Nanobody design against a stress-response A/B barrel protein

The target, a Stress-response A/B barrel domain-containing protein from the Terrabacteria group, poses a problem of mixed chemistry. Its site combines helices, strands and a loop, with small and greasy side chains lying among glutamates and arginines. A binder has to cover the nonpolar patches while accommodating the charges and backbone groups beside them.

Target sequence: MIRHIVMWRFADKAFGKTKEENMAHVREALLALRGVVPGMTRMEIGCDISHTDMSYDMVLITEFEDAAALEGYRVFPAHKEVQAYVKQVRTARVTVDCEI

Starting nanobody: QVQLQESGGGLVQAGGSLRLSCAASGNTDNIISMGWYRQAPGKERELVASIFSIGLTIYADSVKGRFTISRDNAKNTVYLQMNSLKPEDTAVYYCAARKLRPDPSSGWWTASDNYWGQGTQVTVSS

All structures and binding outcomes here come from computation, not from experiment. Residues are numbered sequentially along each chain, without an antibody numbering scheme. Every mutation is in the nanobody, and each candidate is compared with the parent, the best design so far.

Candidate 1. What does R98K do? In CDR3, R98 hydrogen-bonds to the backbone of target loop residue R34 and lies near its positive charge. Result: Predicted affinity is about unchanged, so the parent stays. K98 keeps the hydrogen bond without the close approach of like charges. Binder T110 gains a hydrogen bond to the target's M43 backbone, while binder L47 and I58 lose contact with target V36. These gains and losses may cancel.

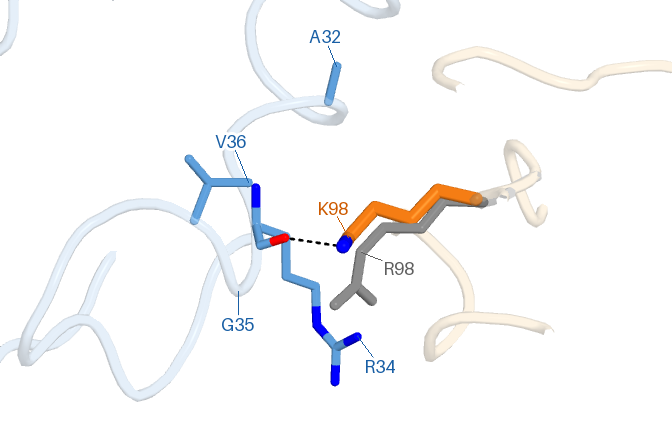
R98K beside target A32, R34, G35 and V36, with the old side chain gray, the new one orange and target residues blue. Here and below, any dashes link polar atoms that lie close in one sampled model; the text goes by what most predictions agree on, which may be fewer bonds.

Candidate 2. What if R98K is paired with W109Y? Besides the contacts of R98 with target R34, this involves CDR3 residue W109, which rests against target R27 and I45 and forms a backbone-to-backbone hydrogen bond with that strand residue. Result: The modelled interface improves, and the candidate becomes the parent with both mutations. Y109 keeps the backbone bond and lies against target R27 and C47, while K98 adds contact with target A32. Since R98K alone is neutral, the gain points to tyrosine, at least alongside K98. Its smaller ring may fit better between helix and strand.

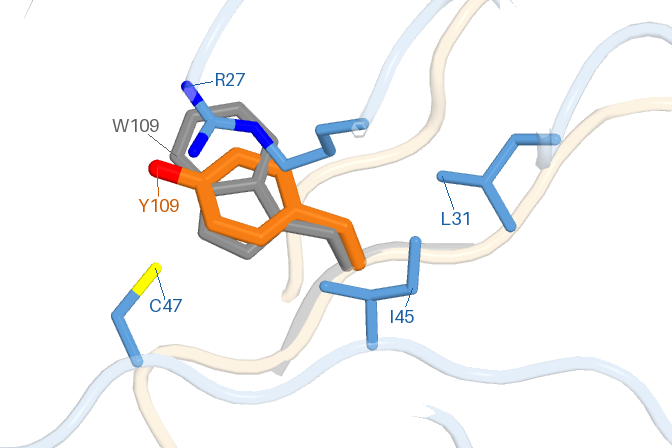
W109Y with target R27, L31, I45 and C47.

Candidate 3. How does L100F fare? L100, in CDR3, only grazes L31 on a target helix. Result: The mutation is predicted to destabilize the complex severely and is dropped. No reliable binding arrangement emerges, so there are no new contacts to inspect. A light contact need not mean spare room, and the rigid ring may be too bulky here.

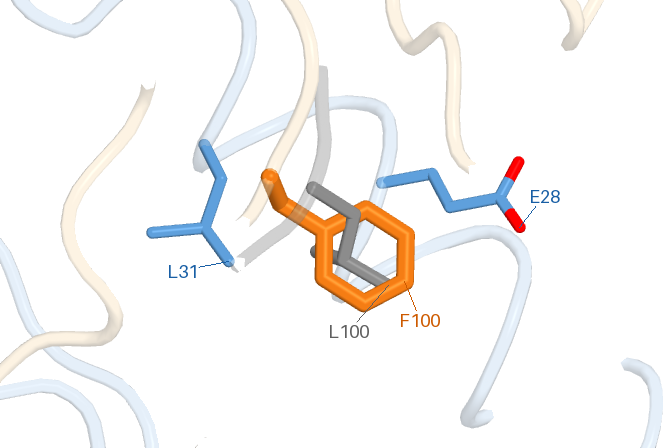
L100F laid onto the parent's pose, with target E28 and L31.

Candidate 4. What follows from S33L? Binder S33, in CDR1, makes only faint contact with the target's helical A32. Result: Predicted affinity decreases sharply, and serine stays. The leucine does pack against target A32, but binder S112 loses its backbone hydrogen bond to target R34. A larger side chain here may shift the binder enough to disturb CDR3, costing more than the added packing provides.

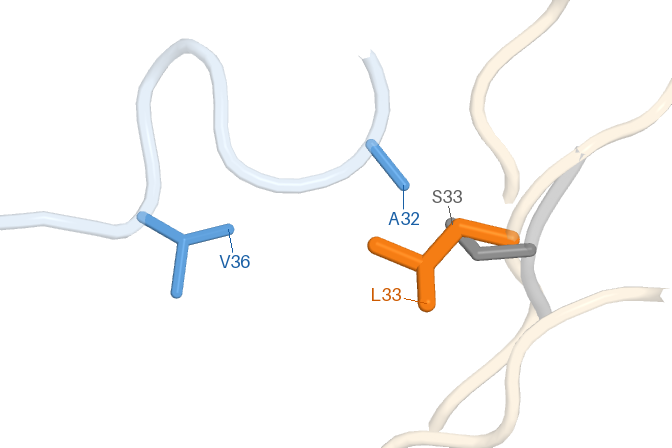
S33L with target A32 and V36.

Candidate 5. What is the effect of Y109K? The parent's tyrosine sits against target R27 and C47, with its backbone bonded to that of target I45. Result: This is a much poorer predicted binder, and the parent stands. The nanobody docks differently, and K109 makes a backbone hydrogen bond to target R27 in place of the earlier contacts. Lysine lacks the flat surface of tyrosine or tryptophan and brings positive charge toward an arginine, either of which could unsettle the loop.

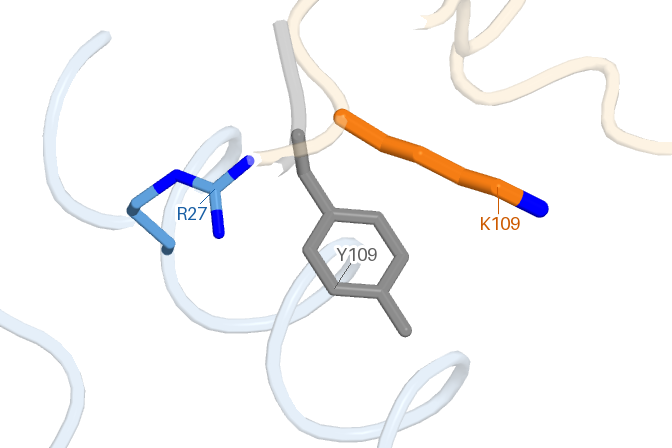
Y109K with target R27, the old binder laid onto the new pose.

Candidate 6. What happens with D113W? D113, in CDR3, forms a salt bridge with target R34. Result: The predicted effect is strongly negative, so aspartate is kept. The complex can no longer be modelled with confidence. Tryptophan removes the arginine's charge partner and adds considerable bulk, and both changes could contribute.

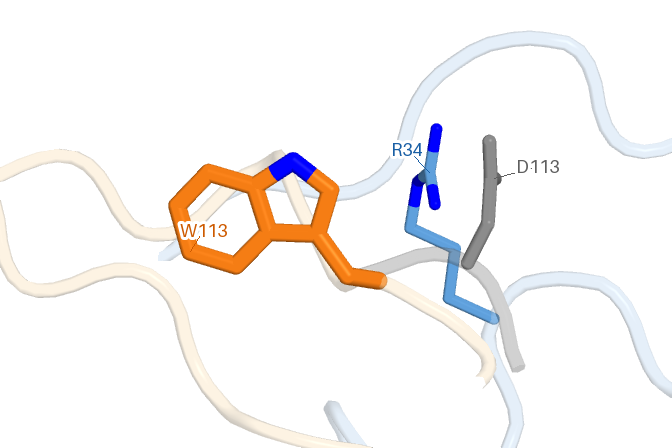
D113W laid onto the parent's pose, with target R34.

Candidate 7. How do F52Q and T110I act together? F52, in CDR2, covers the target's helical A29, A32 and L33, while T110, in CDR3, hydrogen-bonds to the backbone of target M43. Result: The modelled interface deteriorates badly, and neither mutation is kept. The binder's placement becomes uncertain. Glutamine puts a polar group on a nonpolar patch, and isoleucine removes a hydroxyl that can form hydrogen bonds, but their effects cannot be separated.

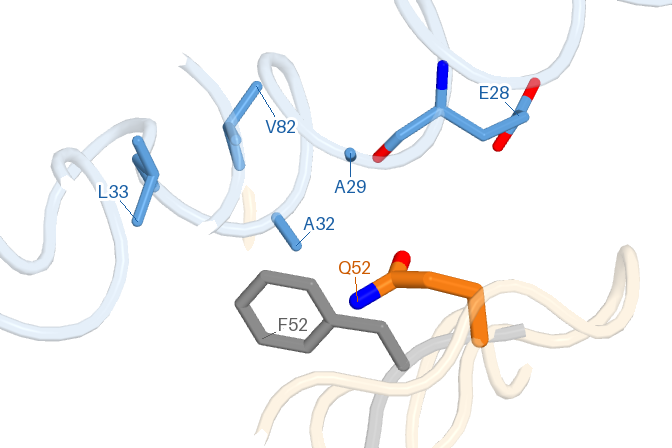
F52Q with target E28, A29, A32, L33 and V82.

Candidate 8. What about F52R with I54R? Both sit in CDR2, where F52 contacts target A29, A32 and L33, and I54 leans on target H25 and A29. Result: Predicted affinity decreases greatly, leaving the parent in place. No dependable docking is found. Charged groups are costly to bury against alanine and leucine, which is a plausible cause, although neither arginine is tested alone.

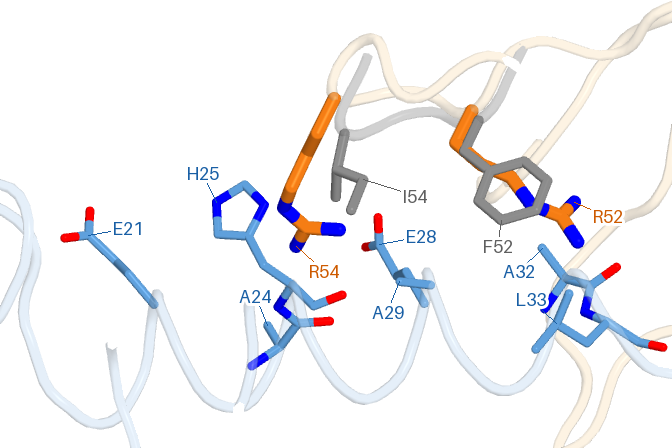
F52R and I54R laid onto the parent's pose, with target residues including H25, E28, A29, A32 and L33.

Candidate 9. What comes of I58K plus S112N? I58, in CDR2, touches the target's helical A78, and S112, in CDR3, has a backbone hydrogen bond to target R34. Result: The pair is predicted to destabilize the complex greatly and is discarded. The model settles on no trustworthy arrangement. Lysine may be poorly suited to a nonpolar contact, or asparagine may distort the loop near target R34.

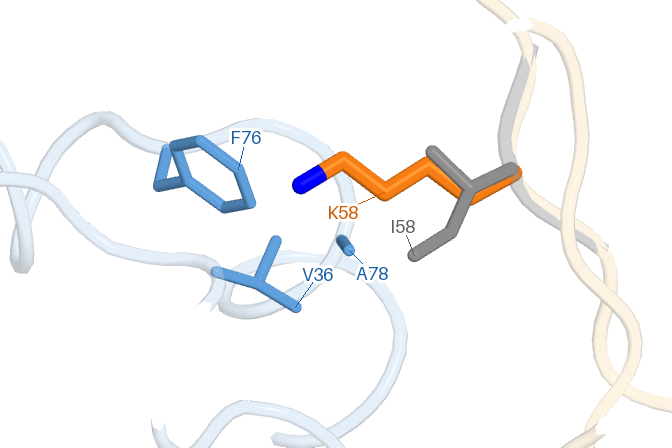
I58K laid onto the parent's pose, with target V36, F76 and A78.

Candidate 10. What if G107A accompanies D113W? G107, in CDR3, skims the target strand at I45, G46 and C47, while D113 pairs with the charge of target R34. Result: The candidate is a far poorer predicted binder and is set aside. Its binding geometry is unresolved. D113W alone already produces this outcome, so all that can be said of G107A is that it does not rescue it.

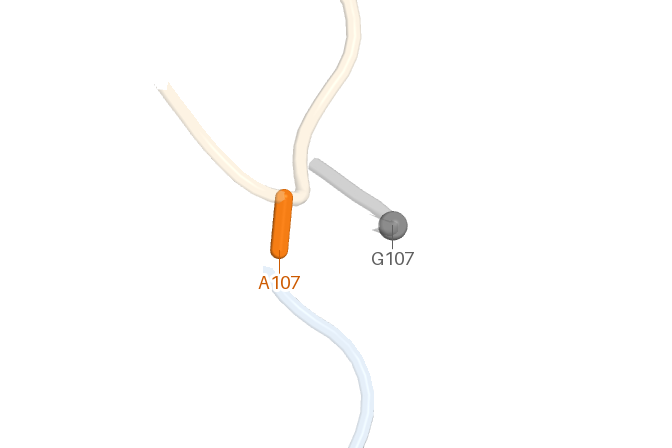
G107A laid onto the parent's pose, with no target residue near enough to draw.

Candidate 11. What does D29S do? Binder D29, in CDR1, has no persistent contact with the target. Result: The predicted effect is roughly neutral, and the parent is retained. Serine likewise stays clear of the target, though binder L56 picks up a contact with target A78. The charge at this position seems to matter little.

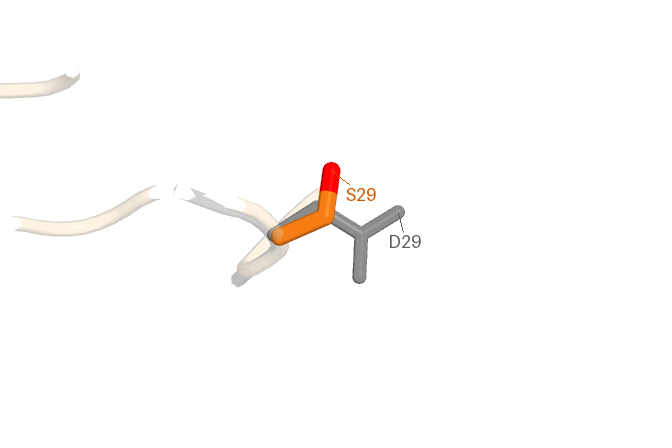
D29S, with no target residue near enough to draw.

Candidate 12. How does S33D with G107L fare? Binder S33 lightly touches target A32, and G107 brushes the target strand from I45 to C47. Result: The modelled interface deteriorates markedly, so both mutations are dropped. The aspartate packs against target A32, and L107 gains packing and a backbone-to-backbone hydrogen bond with target C47. However, binder K98 loses its hydrogen bond to the target's R34 backbone. This resembles S33L, where a larger residue also costs a bond to that arginine, but G107L could share the responsibility.

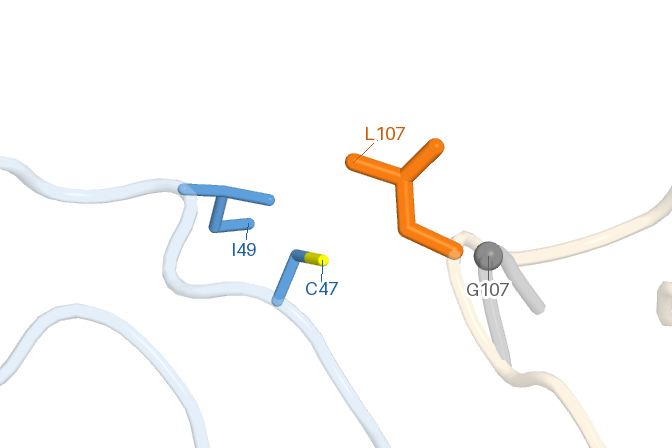
G107L with target C47 and I49.

Candidate 13. What happens when I32F joins S53K? I32, in CDR1, nestles against the target's helical E28, L31 and A32, and S53, in CDR2, hydrogen-bonds to the same E28. Result: Predicted affinity decreases steeply, and the parent remains. No convincing complex forms in the model. Lysine might in principle pair with glutamate, but both replacements are larger and may crowd the helix. Their separate contributions are unknown.

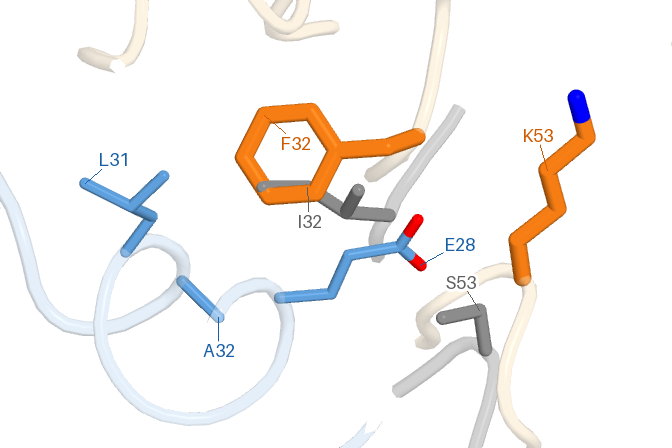
I32F and S53K with target E28, L31 and A32.

Candidate 14. What follows from P102R and W108F? Both lie in CDR3, where P102 makes no lasting target contact and W108 spreads over the target's strand residues E44, I45, G46, V59 and I61. Result: The pair is predicted to stabilize the complex, and both mutations enter the new parent. F108 covers the same residues, and R102 has no steady partner on the target. Binder T110 trades its bond to target M43 for packing against target E44, and binder D103 comes close to that glutamate's like charge. These contacts do not explain the gain or show which mutation supplies it.

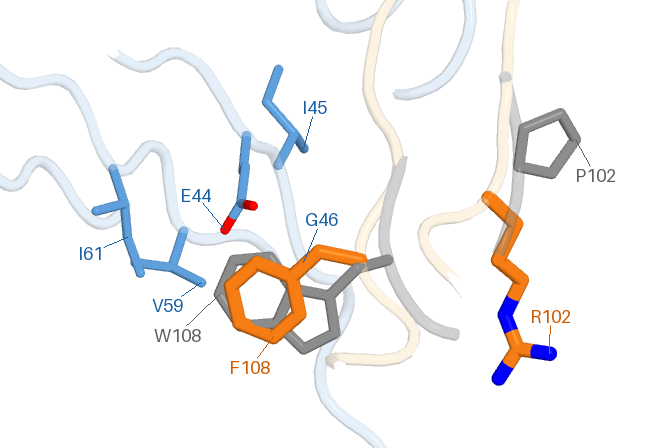
W108F and P102R, with target E44, I45, G46, V59 and I61.

Candidate 15. What does F108W do with R102 in place? F108 lies across target E44, I45, G46, V59 and I61. Result: Predicted affinity increases, making this the parent. W108 touches the same residues, perhaps covering them more fully. Binder T110 regains its bond to target M43 and stops packing on target E44, D103 no longer lies close to that glutamate, and binder F52 loses contact with target A29. The design differs from candidate 2 only by P102R, which therefore earns credit for the gain over that design. The arginine might act through loop shape or overall charge.

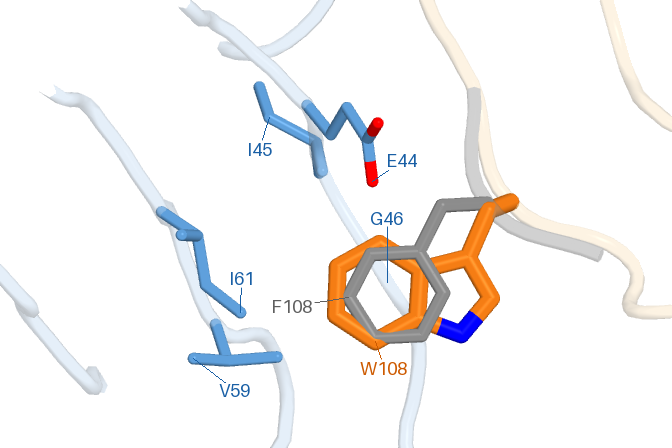
F108W with target E44, I45, G46, V59 and I61.

Candidate 16. What is the effect of I32M? Binder I32 sits against target E28, L31 and A32. Result: The predicted effect is heavily negative, so isoleucine stays. Methionine still reaches target L31 and A32 but not E28. Binder S112 loses its backbone bond to target R34, and binder K98 moves near that arginine's charge. The compact, branched isoleucine may position the binder in a way that flexible methionine cannot.

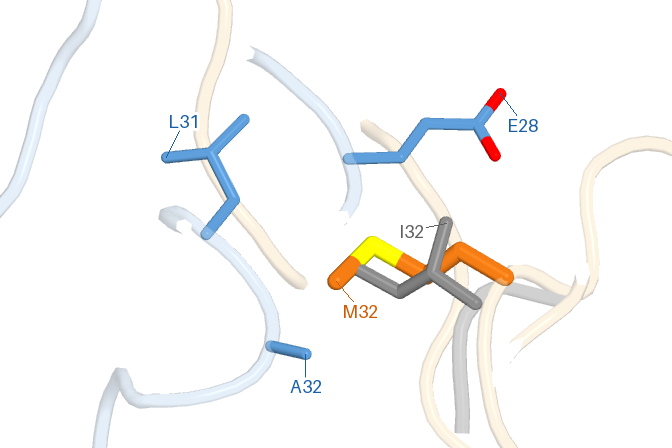
I32M with target E28, L31 and A32.

The best design overall is candidate 15, carrying R98K, P102R and W109Y. It is a far better predicted binder than the starting nanobody, and its interface is modelled with confidence.

Final sequence: QVQLQESGGGLVQAGGSLRLSCAASGNTDNIISMGWYRQAPGKERELVASIFSIGLTIYADSVKGRFTISRDNAKNTVYLQMNSLKPEDTAVYYCAAKKLRRDPSSGWYTASDNYWGQGTQVTVSS

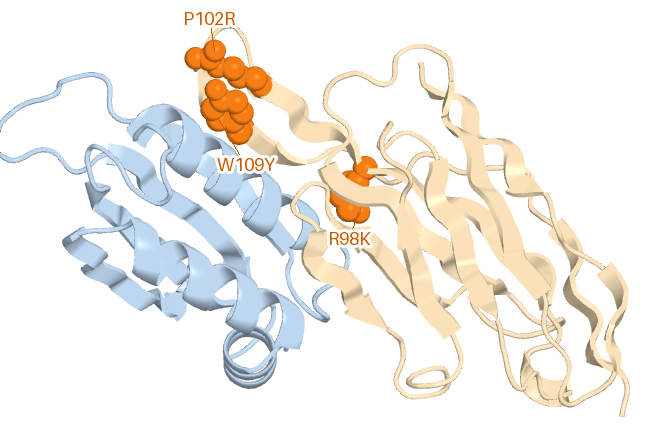
The whole final complex, with the target pale blue, the binder pale orange and side chains that differ from the start as orange spheres.

Against the target's strands, the predictions favor aromatic residues in CDR3: tryptophan over phenylalanine at 108, and tyrosine over tryptophan or lysine at 109. Backbone hydrogen bonding from binder Y109 to target I45, and the bond from binder T110 to target M43, accompany this packing. Arginine is preferred to proline at nearby binder position 102, for reasons the contacts leave open.

Around target R34, the predictions favor keeping the D113 salt bridge and the hydrogen bonds made by binder K98, A111 and S112. On the target's helices, they favor the nonpolar cover of binder I32, F52, I54 and I58, with the small S53 bonding to target E28, although of these only I32 is tested alone.

The predictions argue against extra bulk at binder positions 33 and 100, methionine at 32, lysine at 109, tryptophan at 113, and combinations that put polar or charged groups on the nonpolar helical patches. They also discourage added packing that comes at the expense of a hydrogen bond to target R34.